Q: The target is a YlxR family protein from Arcanobacterium: MCSSQCAPTREPVRTCVGCREKSTQRALIRLKLVAGQVMADNEGAIPGRGAWIHPVSSCYDIAQKRHAFARAFKTQSADTRAYAHWLNERGSQASTSHEGG
The starting antibody Fv, numbered sequentially along each chain, is: VH: DVQLQESGPSLVKPSQTLSLTCSVTGDSITDDEWSWIRKFPGNRLEYMGYVDLDGDINYNPSLKSRISITRDTSKNQYYLDLNSVTTEDTATYYCANLMRFYWGQGTLVTVSA VL: DIVLTQSPATLSVTPGNSVSLSCRASQSVQLDLHWYQQKSHESPRLLIKFAFLLSSGIPSRFSGSGSGTDFTLSINSVETEDFGMYFCQQQEKKPRTFGGGTKLEIK

The predicted pose of the binder on its target:
């Protein structure tokens, strides 16, 4: 990440709240908390840091086990059912694919 | 720097239990999923199972009747027991964290009379 | 169980040429498909995570593509150090599974 100037970040790197691997933002989805519901934030990045996750079942499952969603949003509990539904539906979406099937 | 190291016998007789230890340094086993994988002669890899941060277990159904994975959090170690082995269980056994992509060096276990 | 079928089983190539290795899943694994290289007497080395993300320290001549059921590992301008076994691995569905592997060898 750091270059000879150590100031600019041209390719944001985030940590997945599930697997804790660092990835570029292209590989991750931003999460938001809306009325107690964890949701995918598809509309684009808002300034500042957010919670980020690989949009795959393995990362969802371990994030649930470590209570990572509630911790990421600094709340006592977070309902993840909306995100889980979105994740199940994502497998058929073509709008974000850059690779032909 | 996370390191995983397998230890245990390199030779086991048929019908006995194969028992291996994975020693983990640089990370806590209470904080992730920790797996056993084996590679047979002929280069086929088989996922065997994992223990997770809560101590919950996931086993490959093909091994469920014979496999036991346990852990000792005070030693930061987790263990494989494979019961009733046959020569077909001859393989290189790896401990690994497949969520963070860490692998041990592997240990060859030969099952032979 | 999700079966990962890798093809070809063996691929002979002259150094400097480019190759593509196939991994096909019996059911969708979305992007939860990872590629490893394994040389004799070594542990698997992660090349590509989540179908297309190059792992740290891996040369840029390696790339991955695909999603769902059909995945490709590409090696542009194969070098002699690239010969060995290549495995795909999925963890979208339990149990986690590996492909049968592709052996990349010198022609």
């Amino acid at each position: 990440m750091c270059s000879s100037q150590c100031a600019p970040t041209r390719e944001p790197v985030r940590t997945c709240v599930g697997c804790r691997e660092k990835s570029t933002q292209r590989a991750l989805i931003r999460l938001k908390l809306v009325a107690g519901q964890v949701m995918a934030d598809n509309e684009g990045a808002i300034p500042g840091r957010g919670a980020w996750i690989h949009p795959v079942s393995s990362c969802y499952d371990i994030a649930q086990k470590r209570h990572a969603f509630a911790r990421a949003f600094k709340t006592q509990s977070a309902d993840t059912r909306a995100y889980a539904h979105w994740l199940n539906e994502r497998g058929s979406q073509a709008s974000t694919s850059h690779e032909g099937g | 720097d996370v390191q995983l190291q397998e230890s245990g016998p390199s030779l086991v007789k048929p019908s006995q239990t194969l028992s291996l230890t994975c020693s983990v340094t640089g990370d806590s086993i209470t904080d992730d999923e920790w797996s056993w994988i084996r590679k047979f002669p002929g280069n086929r890899l088989e996922y065997m199972g994992y223990v997770d941060l809560d101590g919950d277990i996931n086993y490959n159904p093909s091994l469920k009747s014979r496999i036991s994975i346990t852990r000792d959090t005070s030693k930061n170690q987790y263990y494989l027991d494979l019961n009733s082995v046959t020569t077909e269980d001859t393989a290189t056994y790896y401990c690994a964290n497949l969520m963070r992509f860490y692998w041990g060096q592997g240990t060859l276990v030969t099952v032979s009379a | 169980d999700i079966v990962l079928t890798q093809s070809p089983a063996t691929l002979s190539v002259t150094p400097g040429n480019s190759v593509s290795l196939s991994c096909r899943a019996s059911q969708s694994v979305q992007l939860d498909l990872h590629w490893y290289q394994q040389k004799s007497h070594e542990s698997p080395r992660l090349l590509i995570k989540f179908a297309f993300l190059l792992s740290s320290g891996i040369p840029s001549r390696f790339s991955g593509s695909g999603s769902g059921t059909d995945f490709t590992l590409s090696i542009n301008s194969v070098e002699t150090e690239d010969f060995g076994m290549y495995f795909c691995q999925q963890q979208e569905k339990k149990p986690r599974t590996f492909g049968g592997g592709t052996k990349l060898e010198i022609k």
How does it sit?

A: All structures and binding effects here are computed, not measured. Acidic residues in heavy CDR-H1 and CDR-H2 pair with target Arg20, Lys65 and Arg66, while heavy Arg100 and light Lys49 pair with target Glu21. Heavy Met99 and light Phe50 cover the area around target Cys59, and light Asp32 and Glu92 hydrogen-bond to target Ser58 and Ser57, respectively.

Q: What does light Leu31→Tyr do in CDR-L1?

A: Predicted affinity decreases sharply. Leu31 only grazes target Val56 and Arg90, and with tyrosine the complex cannot be placed reliably. The ring may be too bulky here.

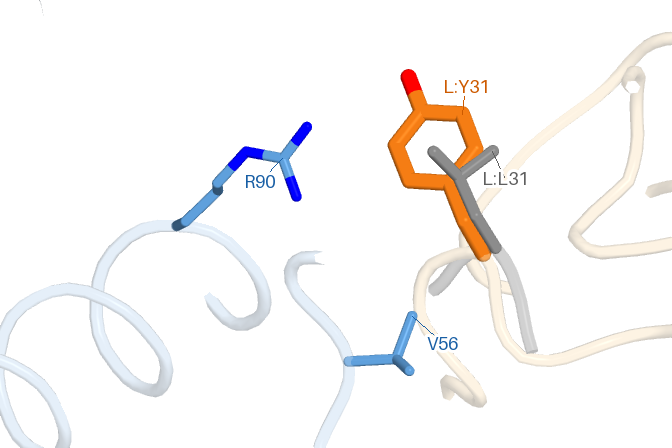
Light Leu31→Tyr near target Val56 and Arg90, with the old side chain gray, the new one orange and target residues blue. Dashes in these pictures mark polar contacts in a single prediction; the text counts only contacts that most of the models share.

Q: And heavy Asp31→Tyr + light Glu92→Ile, in CDR-H1 and CDR-L3?

A: The pair is computed to be strongly unfavorable, leaving no dependable binding arrangement. Asp31 forms salt bridges with target Arg20 and Arg66, and Glu92 hydrogen-bonds to target Ser57. Both carboxylates go, so either loss could be responsible.

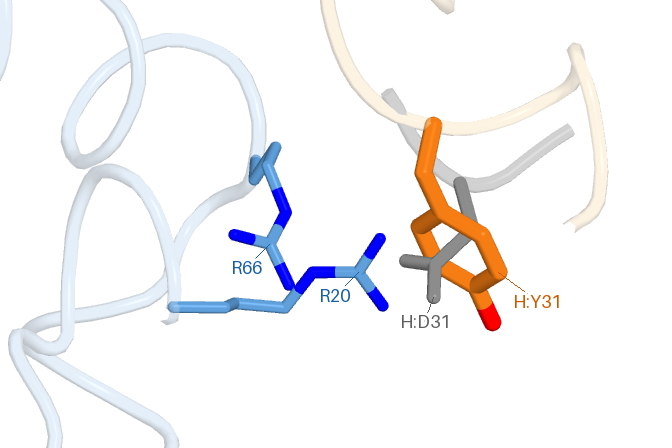
Heavy Asp31→Tyr beside target Arg20 and Arg66.

Q: What about light Gln30→Ala in CDR-L1?

A: Predicted affinity increases greatly, and this becomes the running best. Gln30 rests against target Gly91, whereas alanine makes no lasting contact. The contacts don't explain the gain, though a long polar side chain may be costly to accommodate there.

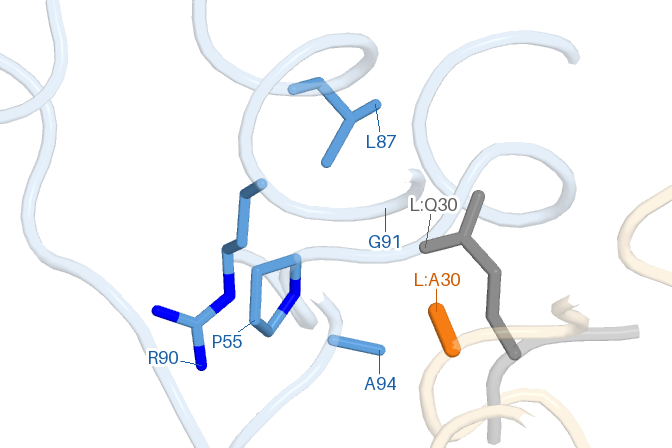
Light Gln30→Ala near target Arg90, Gly91 and Ala94.

Q: How does heavy Phe101→Ile + light Phe50→Leu fare, in CDR-H3 and CDR-L2?

A: It is predicted to impair binding severely. Phe101 lies against target Glu21, and Phe50 against target His54 and Cys59. Without these rings the placement is uncertain, perhaps because aliphatic side chains cannot supply the same flat surfaces.

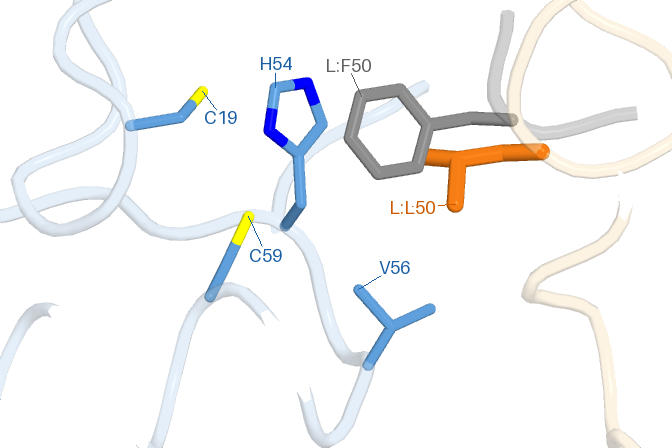
Light Phe50→Leu with target Cys19, His54, Val56 and Cys59.

Q: Next is light Ser28→Thr + light Asp32→Leu, both in CDR-L1.

A: The predicted effect is strongly negative, with no trustworthy pose. Ser28 hydrogen-bonds to the backbone of target Gly91, while Asp32 touches target Val56 and hydrogen-bonds to Ser58. Threonine keeps a hydroxyl but leucine has no polar group, making Asp32's replacement the likelier cause.

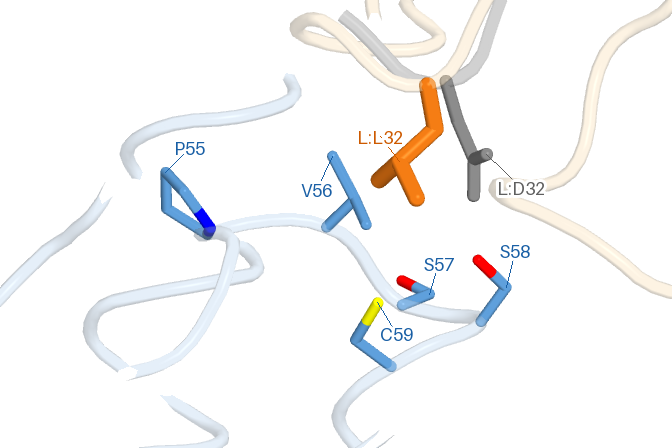
Light Asp32→Leu, laid onto the earlier pose, near target Val56 and Ser58.

Q: What follows from heavy Phe101→Ile + light Phe52→Tyr, in CDR-H3 and CDR-L2?

A: Predicted affinity falls steeply. The original rings meet target Glu21 and Ala27, respectively, and the variant has no settled position. Phe101→Ile also appears in an earlier losing pair, which casts suspicion on it without isolating it.

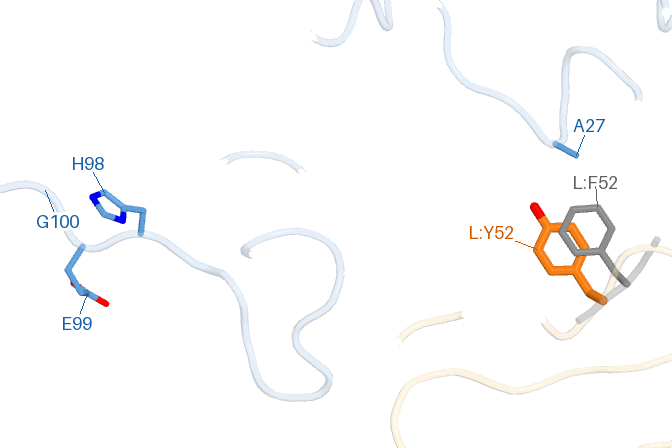
Light Phe52→Tyr near target Ala27, His98 and Glu99.

Q: And heavy Asp31→Glu + heavy Leu53→Glu, in CDR-H1 and CDR-H2?

A: This is computed to be highly unfavorable, and the docking becomes doubtful. Asp31 has a backbone hydrogen bond with target Arg66, and Leu53 leans on target Lys65 and Arg66. Extra acid might seem suitable, but their long hydrocarbon stems may need a nonpolar neighbor.

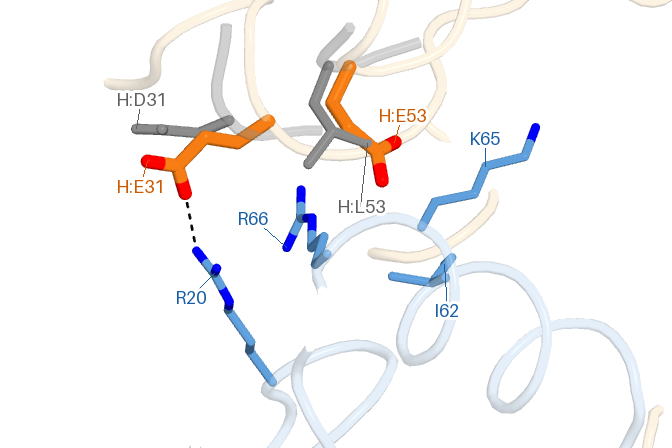
Heavy Asp31→Glu + heavy Leu53→Glu near target Arg20, Lys65 and Arg66.

Q: What does heavy Asp32→Met do in CDR-H1?

A: Predicted affinity is essentially unchanged, so the running best stays. A salt bridge to target Arg66 gives way to packing against target Cys19, Arg20 and Arg66. Heavy Met99 reaches target Cys59, and heavy Arg100 gains a hydrogen bond to the target's Cys19 backbone while losing packing against Glu21. These exchanges appear to cancel.

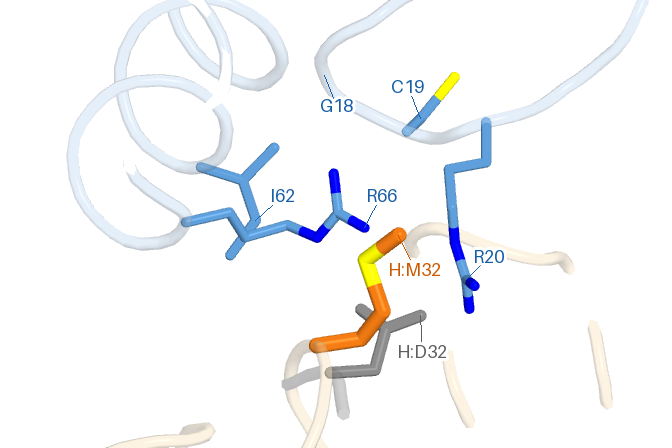
Heavy Asp32→Met among target Cys19, Arg20 and Arg66.

Q: How about heavy Asp52→Thr + light Gln91→Leu, in CDR-H2 and CDR-L3?

A: The predicted effect is large and negative, with no reliable pose. Asp52 pairs with target Lys65, and Gln91 sits against target Ser58. Removing that charge or putting a hydrophobic group beside the serine could each hurt.

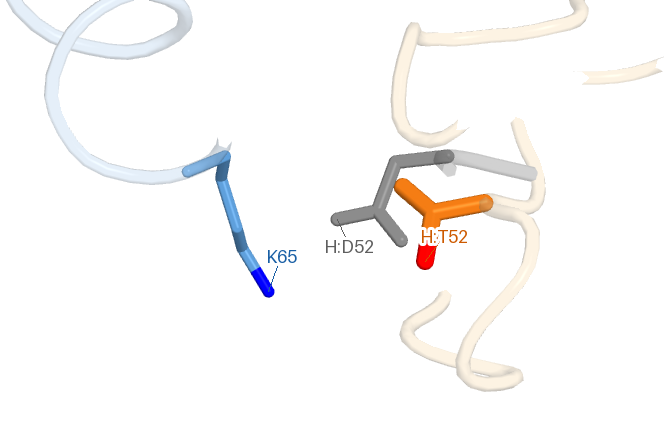
Heavy Asp52→Thr, laid onto the earlier pose, beside target Lys65.

Q: Then heavy Glu33→Met + light Phe50→Thr, in CDR-H1 and CDR-L2?

A: These are predicted to impair binding heavily. Methionine keeps glutamate's contact with target Ile62. Threonine retains target His54 but loses Cys59, suggesting it is too small to replace the ring. Heavy Met99 picks up that cysteine, while heavy Phe101 leaves target Glu21.

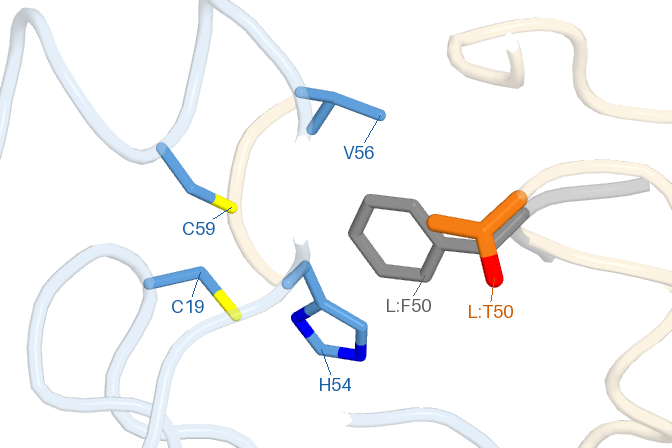
Light Phe50→Thr near target His54 and Cys59.

Q: What about heavy Glu33→Gln + light Leu31→Ile, in CDR-H1 and CDR-L1?

A: Predicted affinity increases, and both carry forward. Gln33 still touches target Ile62, and a neutral amide plausibly suits that hydrophobic neighbor better than a charge. Ile31 brushes target Ala27, Pro55 and Val56, where leucine brushes only Val56. Neither mutation can be credited alone.

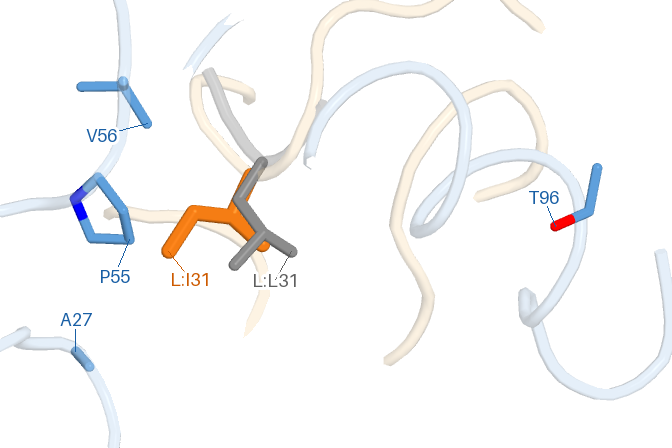
Light Leu31→Ile near target Ala27, Pro55 and Val56.

Q: And light Phe50→Lys + light Phe52→Leu in CDR-L2?

A: The combination is computed to be unfavorable. Lys50 keeps target His54 but gives up Cys19 and Cys59, and Leu52 keeps target Arg26 but loses Ala27. Heavy Phe101 also loses target Glu21, and light Lys49 its hydrogen bond to the target's Lys22 backbone. The rings seem to cover this surface better.

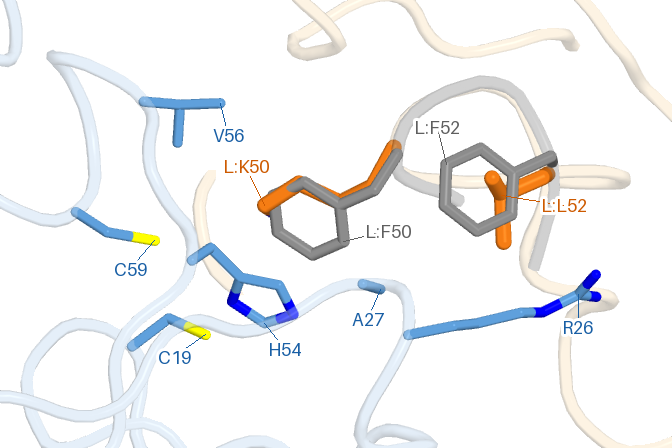
Light Phe50→Lys + light Phe52→Leu near target Cys19, Arg26, Ala27, His54 and Cys59.

Q: What does light Glu92→Gln do in CDR-L3?

A: The predicted effect is neutral, and the mutation is not kept. Glutamine loses contact with target Val56 but preserves the hydrogen bonds to Ser57 and its backbone. Hydrogen bonding apparently matters more here than charge.

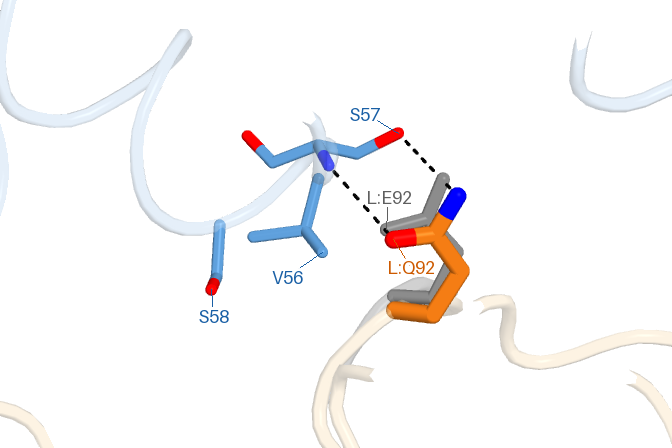
Light Glu92→Gln beside target Val56, Ser57 and Ser58.

Q: How does light Lys49→Leu + light Glu92→Arg fare, in the framework and CDR-L3?

A: Predicted affinity decreases greatly. The antibody adopts another pose, with Leu49 against target Gln37 and Arg92 against target Asn42. Lys49's salt bridge to target Glu21 and hydrogen bond to the Lys22 backbone disappear, as do Glu92's bonds to target Ser57. These links may help orient the binder.

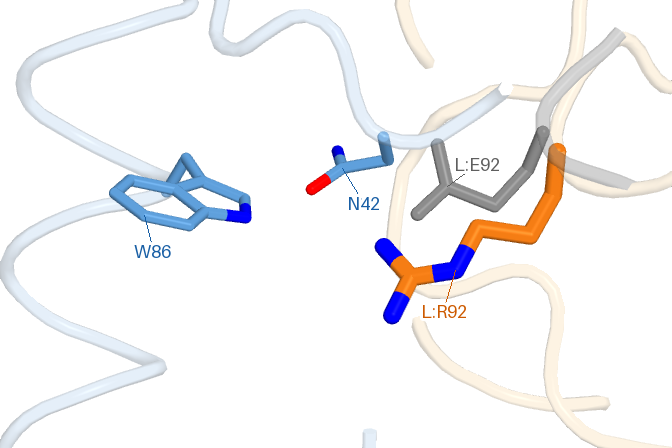
Light Glu92→Arg near target Asn42 and Trp86, with the old binder laid onto the new pose.

Q: Next is light Leu53→Thr + light Gln91→Asn, in CDR-L2 and CDR-L3.

A: Together they are predicted to improve binding and join the running best. Thr53 keeps target Ser23 while releasing Ala27, and Asn91 withdraws to a faint touch on target Ser58. Heavy Arg100 gains packing against target Arg20. Shorter polar side chains may let the surfaces settle together, though their contributions cannot be separated.

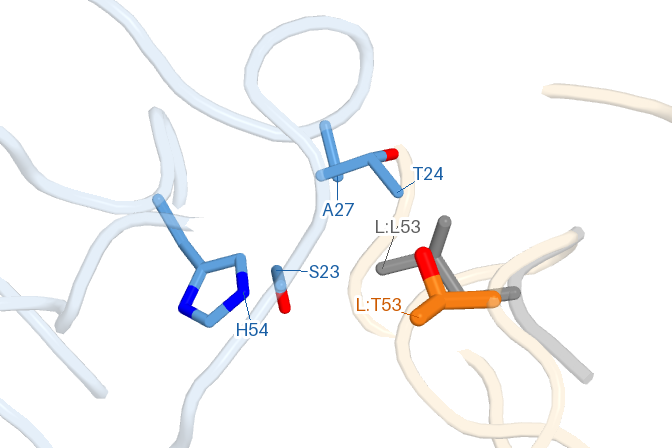
Light Leu53→Thr near target Ser23 and Ala27.

Q: And heavy Leu53→Ile + light Phe52→Tyr, in CDR-H2 and CDR-L2?

A: Predicted affinity holds about level, so neither is kept. Ile53 trades target Lys65 for Ile62 while retaining Arg66. Tyr52 keeps the ring's contacts and adds a hydrogen bond to the backbone of target Arg26. Heavy Asp54 gains packing against target Lys65, but heavy Asp31 swaps its salt bridges for a backbone hydrogen bond with target Arg66. Tyrosine's tolerance here further implicates heavy Phe101→Ile in the earlier step.

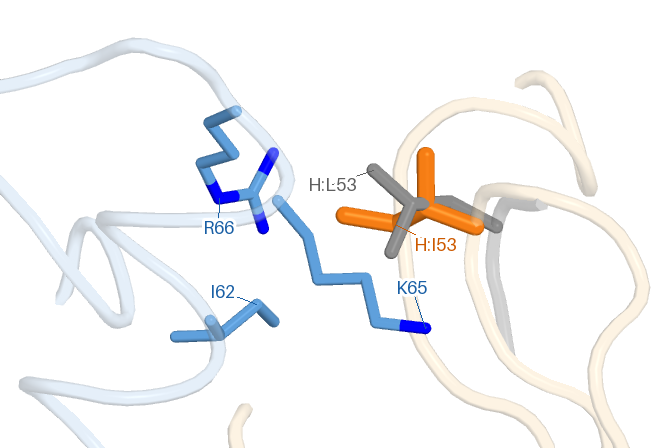
Heavy Leu53→Ile near target Ile62, Lys65 and Arg66.

Q: Which design is best overall?

A: It carries heavy Glu33→Gln + light Gln30→Ala + light Leu31→Ile + light Leu53→Thr + light Gln91→Asn. Its predicted affinity is far above the start's, and its interface is confidently modelled.
Its sequence is: VH: DVQLQESGPSLVKPSQTLSLTCSVTGDSITDDQWSWIRKFPGNRLEYMGYVDLDGDINYNPSLKSRISITRDTSKNQYYLDLNSVTTEDTATYYCANLMRFYWGQGTLVTVSA VL: DIVLTQSPATLSVTPGNSVSLSCRASQSVAIDLHWYQQKSHESPRLLIKFAFTLSSGIPSRFSGSGSGTDFTLSINSVETEDFGMYFCQQNEKKPRTFGGGTKLEIK

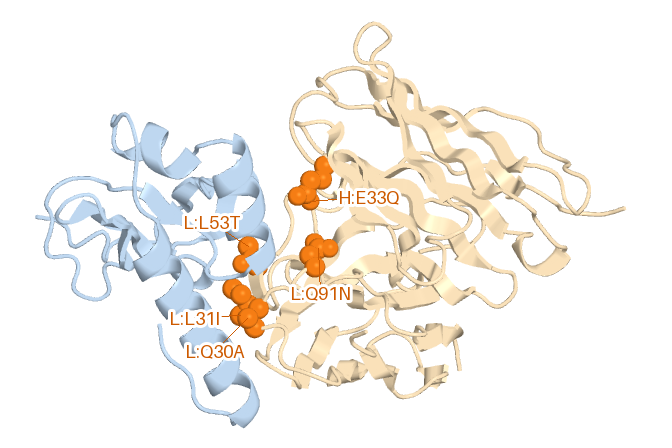
The final complex, with the target pale blue, the binder pale orange and side chains differing from the start as orange spheres.

Q: What does this target want from a binder?

A: The predictions favor acidic residues at heavy 31, 52, 54 and 56 facing target Arg20, Lys65 and Arg66, with nonpolar heavy 53 alongside. Heavy 32 accepts aspartate or methionine. Target Glu21 is best met by basic heavy Arg100 and light Lys49, plus aromatic heavy Phe101. Heavy Met99 and light Phe50 cover the target's cysteines, light 52 suits a ring, and light 32 and 92 supply hydrogen bonds to target Ser58 and Ser57.

They also favor alanine at light 30 and, as pairs, neutral heavy Gln33 with light Ile31, and short polar residues at light 53 and 91. They argue against tyrosine at light 31 and, on evidence from paired mutations, against removing the aromatic rings or putting hydrophobic residues at light 32, 49 or 92.